Biochemist: A lone histidine sits among the isoleucines of this site on a DUF4783 domain-containing protein from Bacteroidota.

The target reads: MKILLSFILTLIFWTSWGGADPQSFAVGKLLTSLKQGQASELASMFDENVDLLIDAEQIDFSEISQTHAEIILKSFFKRWPPQDFQLVHQGANSLSQYYRGLYKTNRGNYAVYILLKRNQDRFLVESIQFRKEK

The starting 77-residue minibinder reads: SAGKKRRLMREVRRVQRRIRREKRAGDPDAAITDEELAEVMRLAREANLSPEVLEIVRFLARLPLDENADLIEELLQ

Co-folded model of the target and the binder:
């Protein structure tokens, strides 16, 4: 609920940051890896352990390893090759970043929800969810 | 148990070869059978894989195992 409003407000705030700051570079890599189905590039942004949900594949793990998540995503991207990924909402503060996007395939679409948390000077993916749309 | 993991991979590769053979023979939807999946999962349990790894093996083996066999091997390393 509040994530939608936060994304809208943060989109305005985010564009006012200017330049190639680390937060803007990180989101670019995230979007490109999803748009191109690059599991290794996406997994490189994961925390050591990550929550991974892919509801249509009955995948729902809390705190699986980055390596295991990468393996699952390699298979998922092969079965559901992305045609496009469109960011719908985002939000950020000094401690976290939230993204919701539309993962489009020729076999149907997923709503993707991504939570990143700050770890020292980096934002790492703590949770990623692929929820199949009707 | 490295030996039991090798036994598991031997079965995975055997099923992979069957699926590829049937796809070449004109069945593009050839997939692991329920009997084959049960045997793969039995061998995975005998290899003392954790519940998390067992569910990943089940996911990778469903469809399409013939494309996922290398990922199953990577998972077991």
């Amino acid at each position: 609920m509040k994530i939608l409003l936060s994304f809208i407000l943060t989109l305005i705030f985010w564009t006012s940051w200017g330049g190639a700051d680390p937060q803007s570079f990180a989101v670019g890599k995230l979007l490109t890896s999803l748009k191109q189905g690059q599991a290794s590039e996406l997994a490189s942004m994961f925390d050591e352990n990550v929550d991974l949900l892919i509801d249509a594949e009955q995948i729902d793990f809390s705190e699986i390893s980055q390596t295991h998540a990468e393996i699952i995503l390699k298979s998922f991207f092969k079965r559901w090759p992305p045609q496009d990924f469109q960011l719908v909402h985002q939000g950020a503060n000094s401690l976290s970043q939230y993204y919701r996007g539309l993962y489009k395939t020729n076999r149907g679409n997923y709503a993707v929800y991504i939570l990143l948390k700050r770890n020292q000077d980096r934002f790492l993916v703590e949770s990623i969810q692929f929820r199949k749309e009707k | 148990s490295a030996g039991k993991k090798r036994r598991l991979m031997r079965e995975v590769r055997r099923v992979q070869r069957r699926i590829r053979r049937e796809k070449r023979a004109g069945d593009p939807d050839a997939a692991i059978t329920d009997e084959e999946l049960a045997e793969v999962m039995r061998l995975a349990r005998e290899a003392n894989l954790s519940p998390e790894v067992l569910e990943i093996v089940r996911f990778l083996a469903r469809l399409p195992l013939d494309e996922n066999a290398d990922l199953i091997e990577e998972l077991l390393q």

Structural biologist: Every structure and binding effect here comes from computation, not measurement. Each step alters the reference, the best binder so far.

Biochemist: Binder Glu67 hydrogen-bonds through its backbone to target Lys78. In what direction, if any, would Glu67Gln move binding?

Structural biologist: Predicted binding stays about level. The bond persists, needing no particular side chain, and binder Leu63 gains contact with target Arg79.

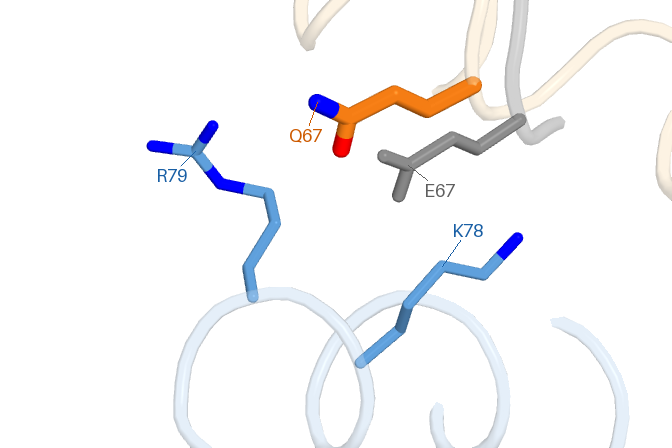
Glu67Gln near target Lys78 and Arg79, with the old side chain gray, the new orange and the target blue. Throughout, dashed lines are the polar contacts of just the one model drawn; only those that persist from model to model count as bonds in the text.

Biochemist: Val53 grazes target His68, while Leu75 rests on His68 and Ile71. Good or bad: Val53Leu + Leu75Gly?

Structural biologist: Very bad, by prediction. Leu53 reaches His68, but Gly75 nearly loses both partners. Glycine may leave a gap and loosen the helix, though neither substitution is isolated.

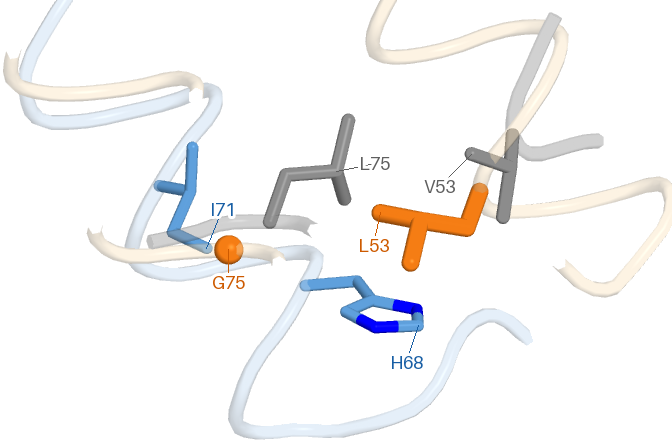
Val53Leu + Leu75Gly near target His68 and Ile71.

Biochemist: Predict the consequence of Leu75Val, against that same target pair.

Structural biologist: Probably weaker engagement. Both contacts remain, but the shorter, beta-branched valine may fill the space and suit the helix less well.

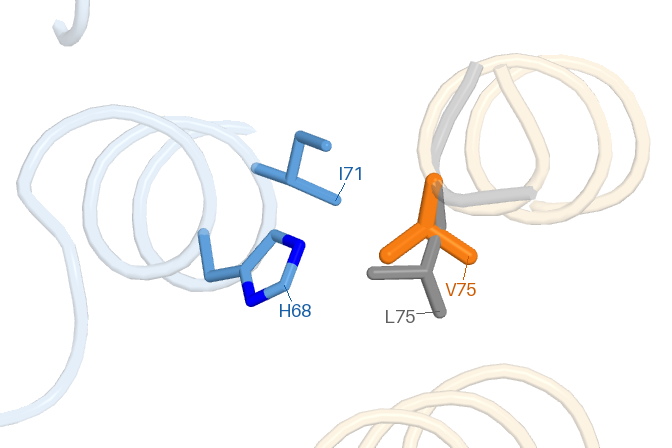
Leu75Val beside target His68 and Ile71.

Biochemist: Glu67 bonds to target Lys78, and Leu71 lies against target Lys74 and Ser75. Which way would Glu67Val + Leu71Lys move binding?

Structural biologist: Sharply downward in the model, with no reliable placement. Lysine beside target lysines may be repelled, but valine could contribute too.

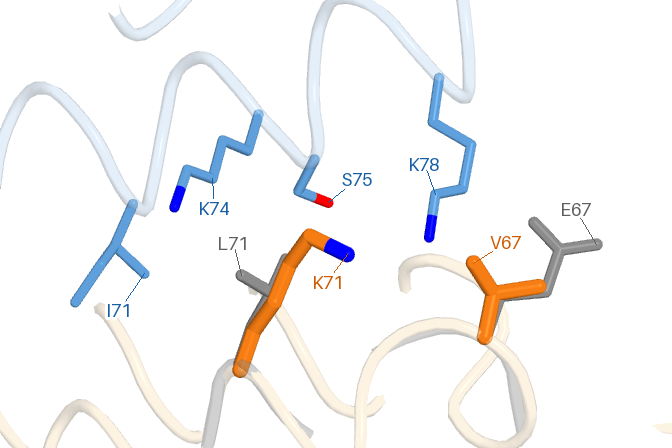
Glu67Val + Leu71Lys overlaid on the earlier pose, near target Lys74, Ser75 and Lys78.

Biochemist: Good or bad: Glu67Leu, at that backbone bond to target Lys78?

Structural biologist: Bad for predicted binding. The bond survives, so the contacts don't explain the loss.

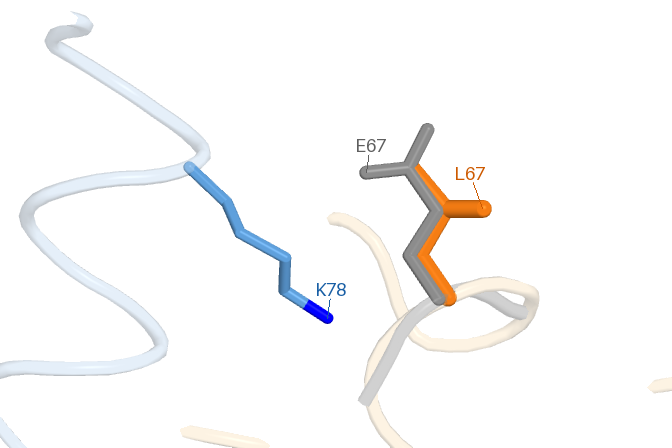
Glu67Leu beside target Lys78.

Biochemist: Asn68 hydrogen-bonds to target Ser75. Predict the consequence of Asn68Ser.

Structural biologist: Probably much weaker engagement. Serine holds no lasting contact, presumably falling short of Ser75, and binder Leu63 meeting target Arg79 doesn't compensate.

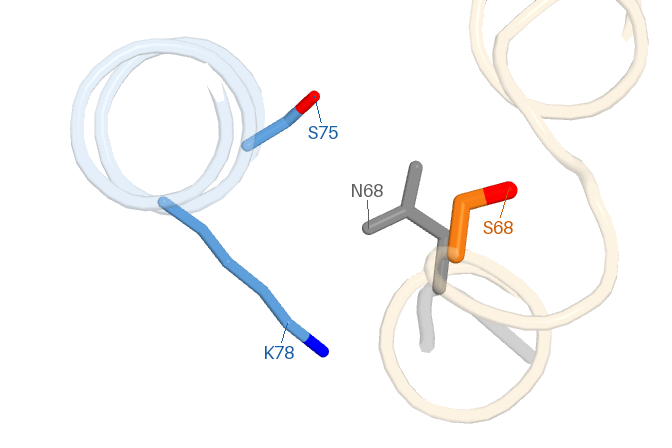
Asn68Ser near target Ser75 and Lys78.

Biochemist: Leu60 only brushes target Ile71 and Ser75. Where would Leu60Tyr take binding?

Structural biologist: Far downward, by prediction, leaving the binder's position uncertain. There may be no room for the ring.

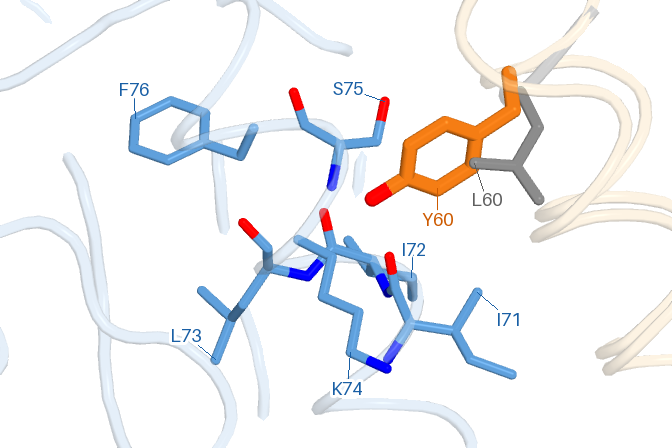
Leu60Tyr overlaid on the earlier pose, near target Ile71, Ile72 and Ser75.

Biochemist: Phe59 nestles against target Ile59, Ile72 and Ser75. Good or bad: Phe59Trp?

Structural biologist: Neither, as computed. Tryptophan keeps those partners, touches target Glu57 and hydrogen-bonds to its backbone. Either ring seems to cover this greasy patch adequately, and Phe59 stays.

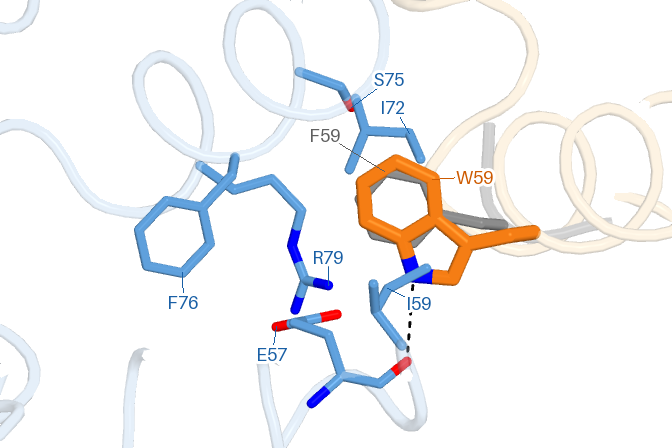
Phe59Trp among target Glu57, Ile59, Ile72 and Ser75.

Biochemist: Leu60 skims target Ile71 and Ser75, and Arg62 skims target Glu57 and Gln58. Predict the consequence of Leu60Asp + Arg62Thr.

Structural biologist: Probably far weaker engagement, with no dependable arrangement. Burying a charge in place of leucine could be costly, though the two effects can't be separated.

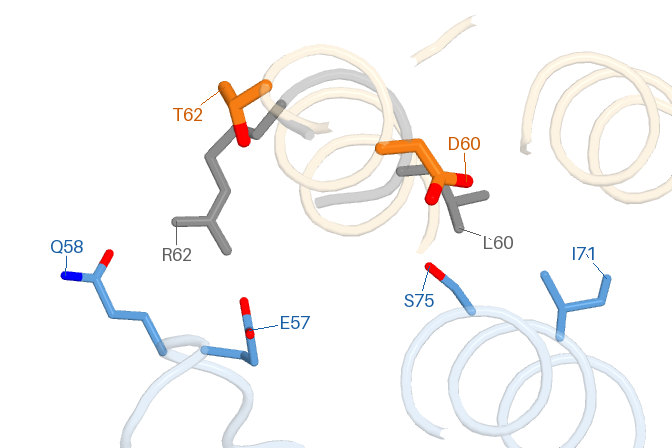
Leu60Asp + Arg62Thr overlaid on the earlier pose, near target Glu57, Gln58, Ile71 and Ser75.

Biochemist: Glu52 touches target Ile64 and hydrogen-bonds to target His68, while binder Asn68 bonds to target Ser75. Which way for Glu52Phe + Asn68Trp?

Structural biologist: Steeply downward in predicted binding, and no convincing complex emerges. Two bulky rings plausibly disrupt the polar pairings and crowd the interface.

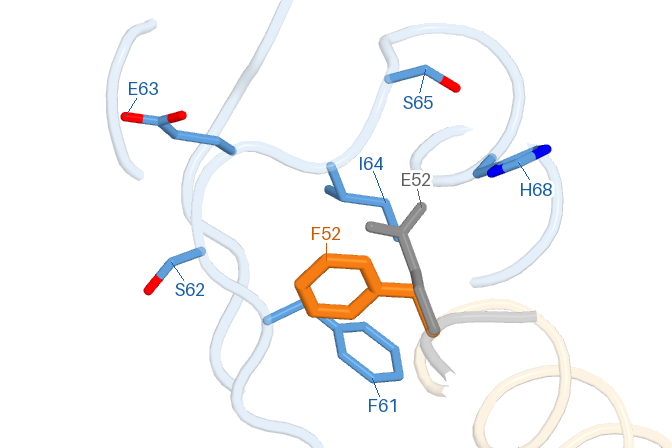
Glu52Phe, from this pair, near target Phe61, Ile64 and His68.

Biochemist: Glu74 leans on target Ile71 and forms a salt bridge with target Lys74. Good or bad: Glu74Asp?

Structural biologist: Bad, the model says. The bridge disappears and Ile71 is scarcely touched. Aspartate keeps the charge but, one carbon shorter, apparently lacks the reach.

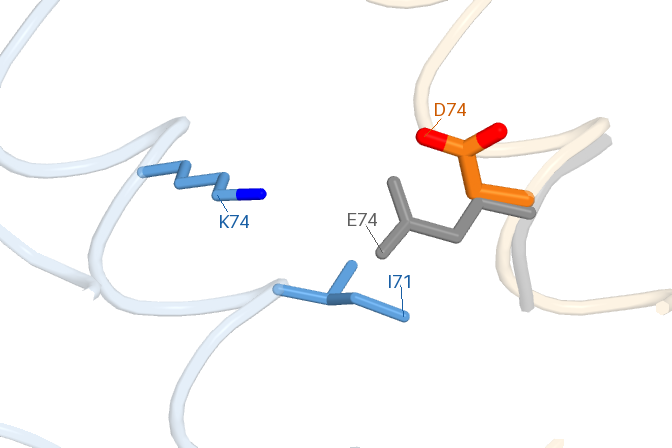
Glu74Asp beside target Ile71 and Lys74.

Biochemist: Predict the consequence of Leu71Trp, where leucine meets target Lys74 and Ser75.

Structural biologist: Probably much weaker engagement, without a trustworthy placement. Tryptophan is likely too large to lie against this target helix.

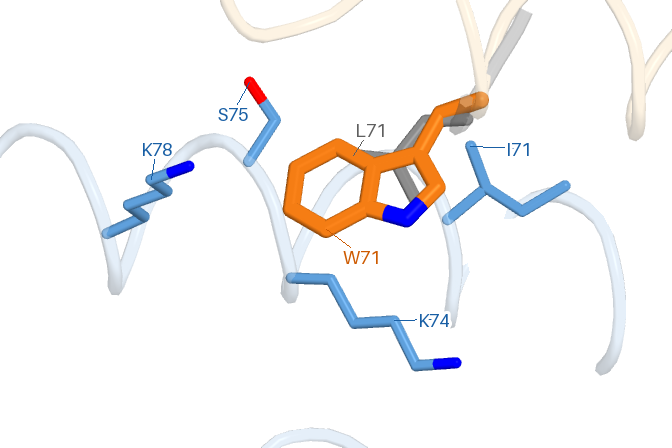
Leu71Trp near target Ile71, Lys74, Ser75 and Lys78.

Biochemist: In the reference, Leu63 has no consistent target partner. In what direction would Leu63Val move binding?

Structural biologist: Upward, by prediction, so Val63 enters the reference. It settles against target Arg79, perhaps fitting arginine's hydrocarbon stem. Leucine touches Arg79 in some earlier variants without improvement, so contact alone isn't the explanation.

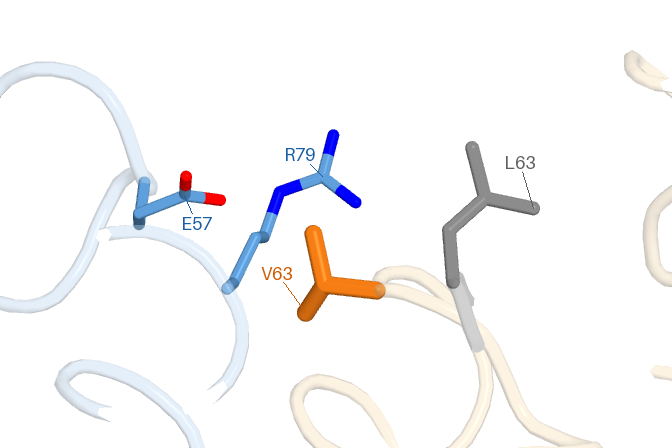
Leu63Val near target Glu57 and Arg79.

Biochemist: Good or bad: Glu52Leu, replacing the glutamate that meets target Ile64 and His68?

Structural biologist: Very bad for modelled binding. Leucine contacts target Phe61 and Ile64 but cannot hydrogen-bond to His68. That bond seems worth more than hydrophobic contact here, consistent with the earlier phenylalanine variant.

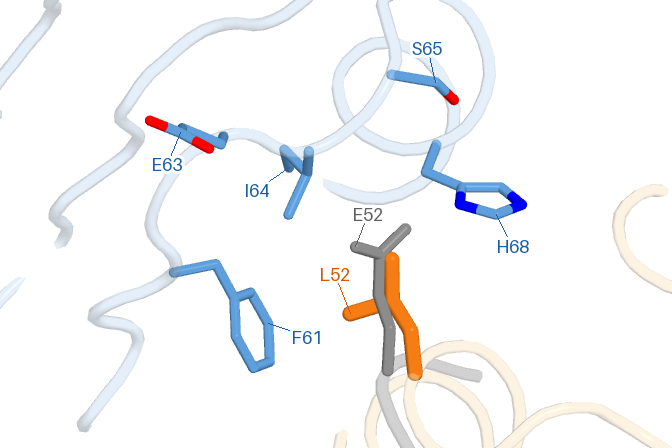
Glu52Leu near target Phe61, Ile64 and His68.

Biochemist: Glu55 rests on target Phe61. Predict the consequence of Glu55Lys.

Structural biologist: Probably stronger engagement, and Lys55 is carried forward. Its partner is still Phe61, so contacts don't explain the gain. A positive charge may suit the nearby target Asp60.

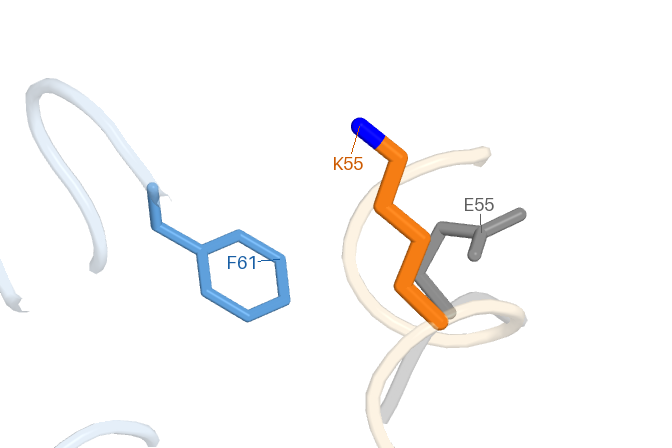
Glu55Lys beside target Phe61.

Biochemist: Pro64, in a loop, has no stable target contact, and Glu67 has its backbone bond to target Lys78. Which way for Pro64Gly + Glu67Gln?

Structural biologist: Upward, as computed, and both join the reference. Gly64 has no steady partner either. Gln67 keeps the bond, adds one to target Ser75's backbone, and lies against Lys78 and Arg79.

Binder Lys55 now touches target Ile59 and bonds to Asp60's backbone. Binder Phe59 trades target Ser75 for Ile54, and binder Glu52 leaves target Phe61. A more flexible loop may let the helices resettle.

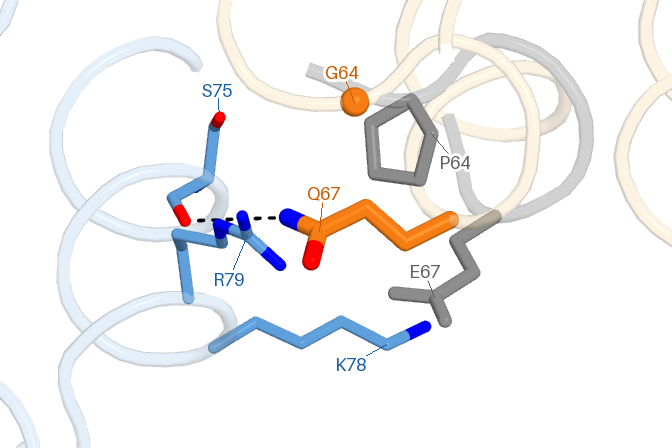
Pro64Gly + Glu67Gln near target Ser75, Lys78 and Arg79.

Biochemist: With Gln67 engaging target Ser75, Lys78 and Arg79, is Gln67Glu good or bad?

Structural biologist: Neither, by prediction, so Gln67 stays. Glutamate retains only the backbone bond to Lys78. Glutamine's extra contacts therefore seem to add little, which points to Gly64 for the preceding gain.

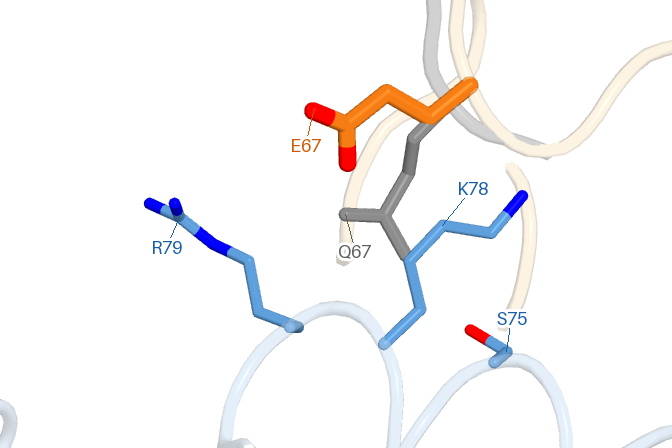
Gln67Glu near target Ser75, Lys78 and Arg79.

Biochemist: Arg62 now lies against target Glu57 and forms a salt bridge with it. Predict the consequence of Arg62Met.

Structural biologist: Probably no real change in engagement, so Arg62 remains. Methionine keeps the packing without the bridge, whose attraction may be offset by the cost of shedding water.

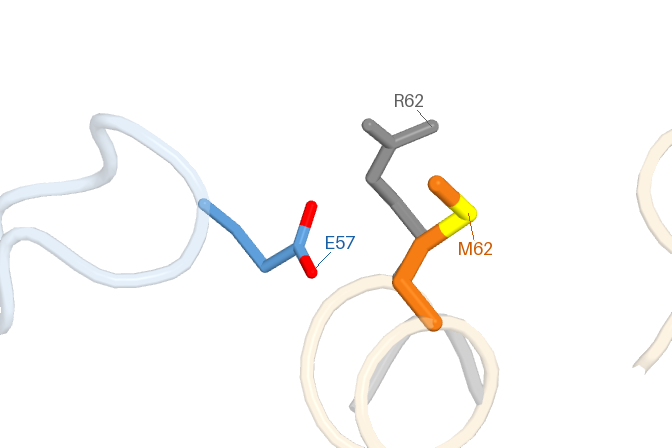
Arg62Met beside target Glu57.

Biochemist: Which design comes out best?

Structural biologist: The one carrying Glu55Lys + Leu63Val + Pro64Gly + Glu67Gln. Its predicted binding is far better than at the start, and its interface is confidently modelled.

It reads: SAGKKRRLMREVRRVQRRIRREKRAGDPDAAITDEELAEVMRLAREANLSPEVLKIVRFLARVGLDQNADLIEELLQ

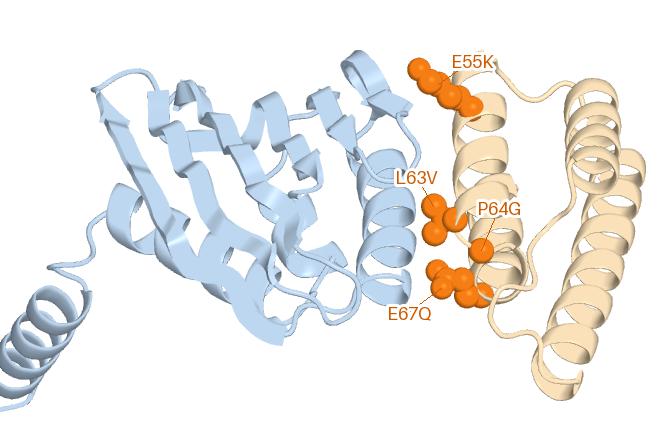
The whole final complex, target pale blue and binder pale orange, with side chains that differ from the start as orange spheres.

Biochemist: What does this target want from a binder?

Structural biologist: The predictions favor a hydrophobic center, with binder Ile56 and an aromatic at 59 over target Phe61 and Ile72, and binder leucines 71 and 75 around target Ile71. Around that, they favor polar side chains with enough reach: Glu52 for target His68, Asn68 for target Ser75, and Glu74 for target Lys74. They also prefer Lys55, which ends up salt-bridged to target Asp60, compact Val63 against target Arg79 and Trp80, and apparently glycine at 64.

Binder position 62 accepts arginine or methionine, and 67 glutamate or glutamine. The things to avoid are shorter side chains at 68, 74 or 75, large rings at 60 or 71, and leucine at 52 or 67.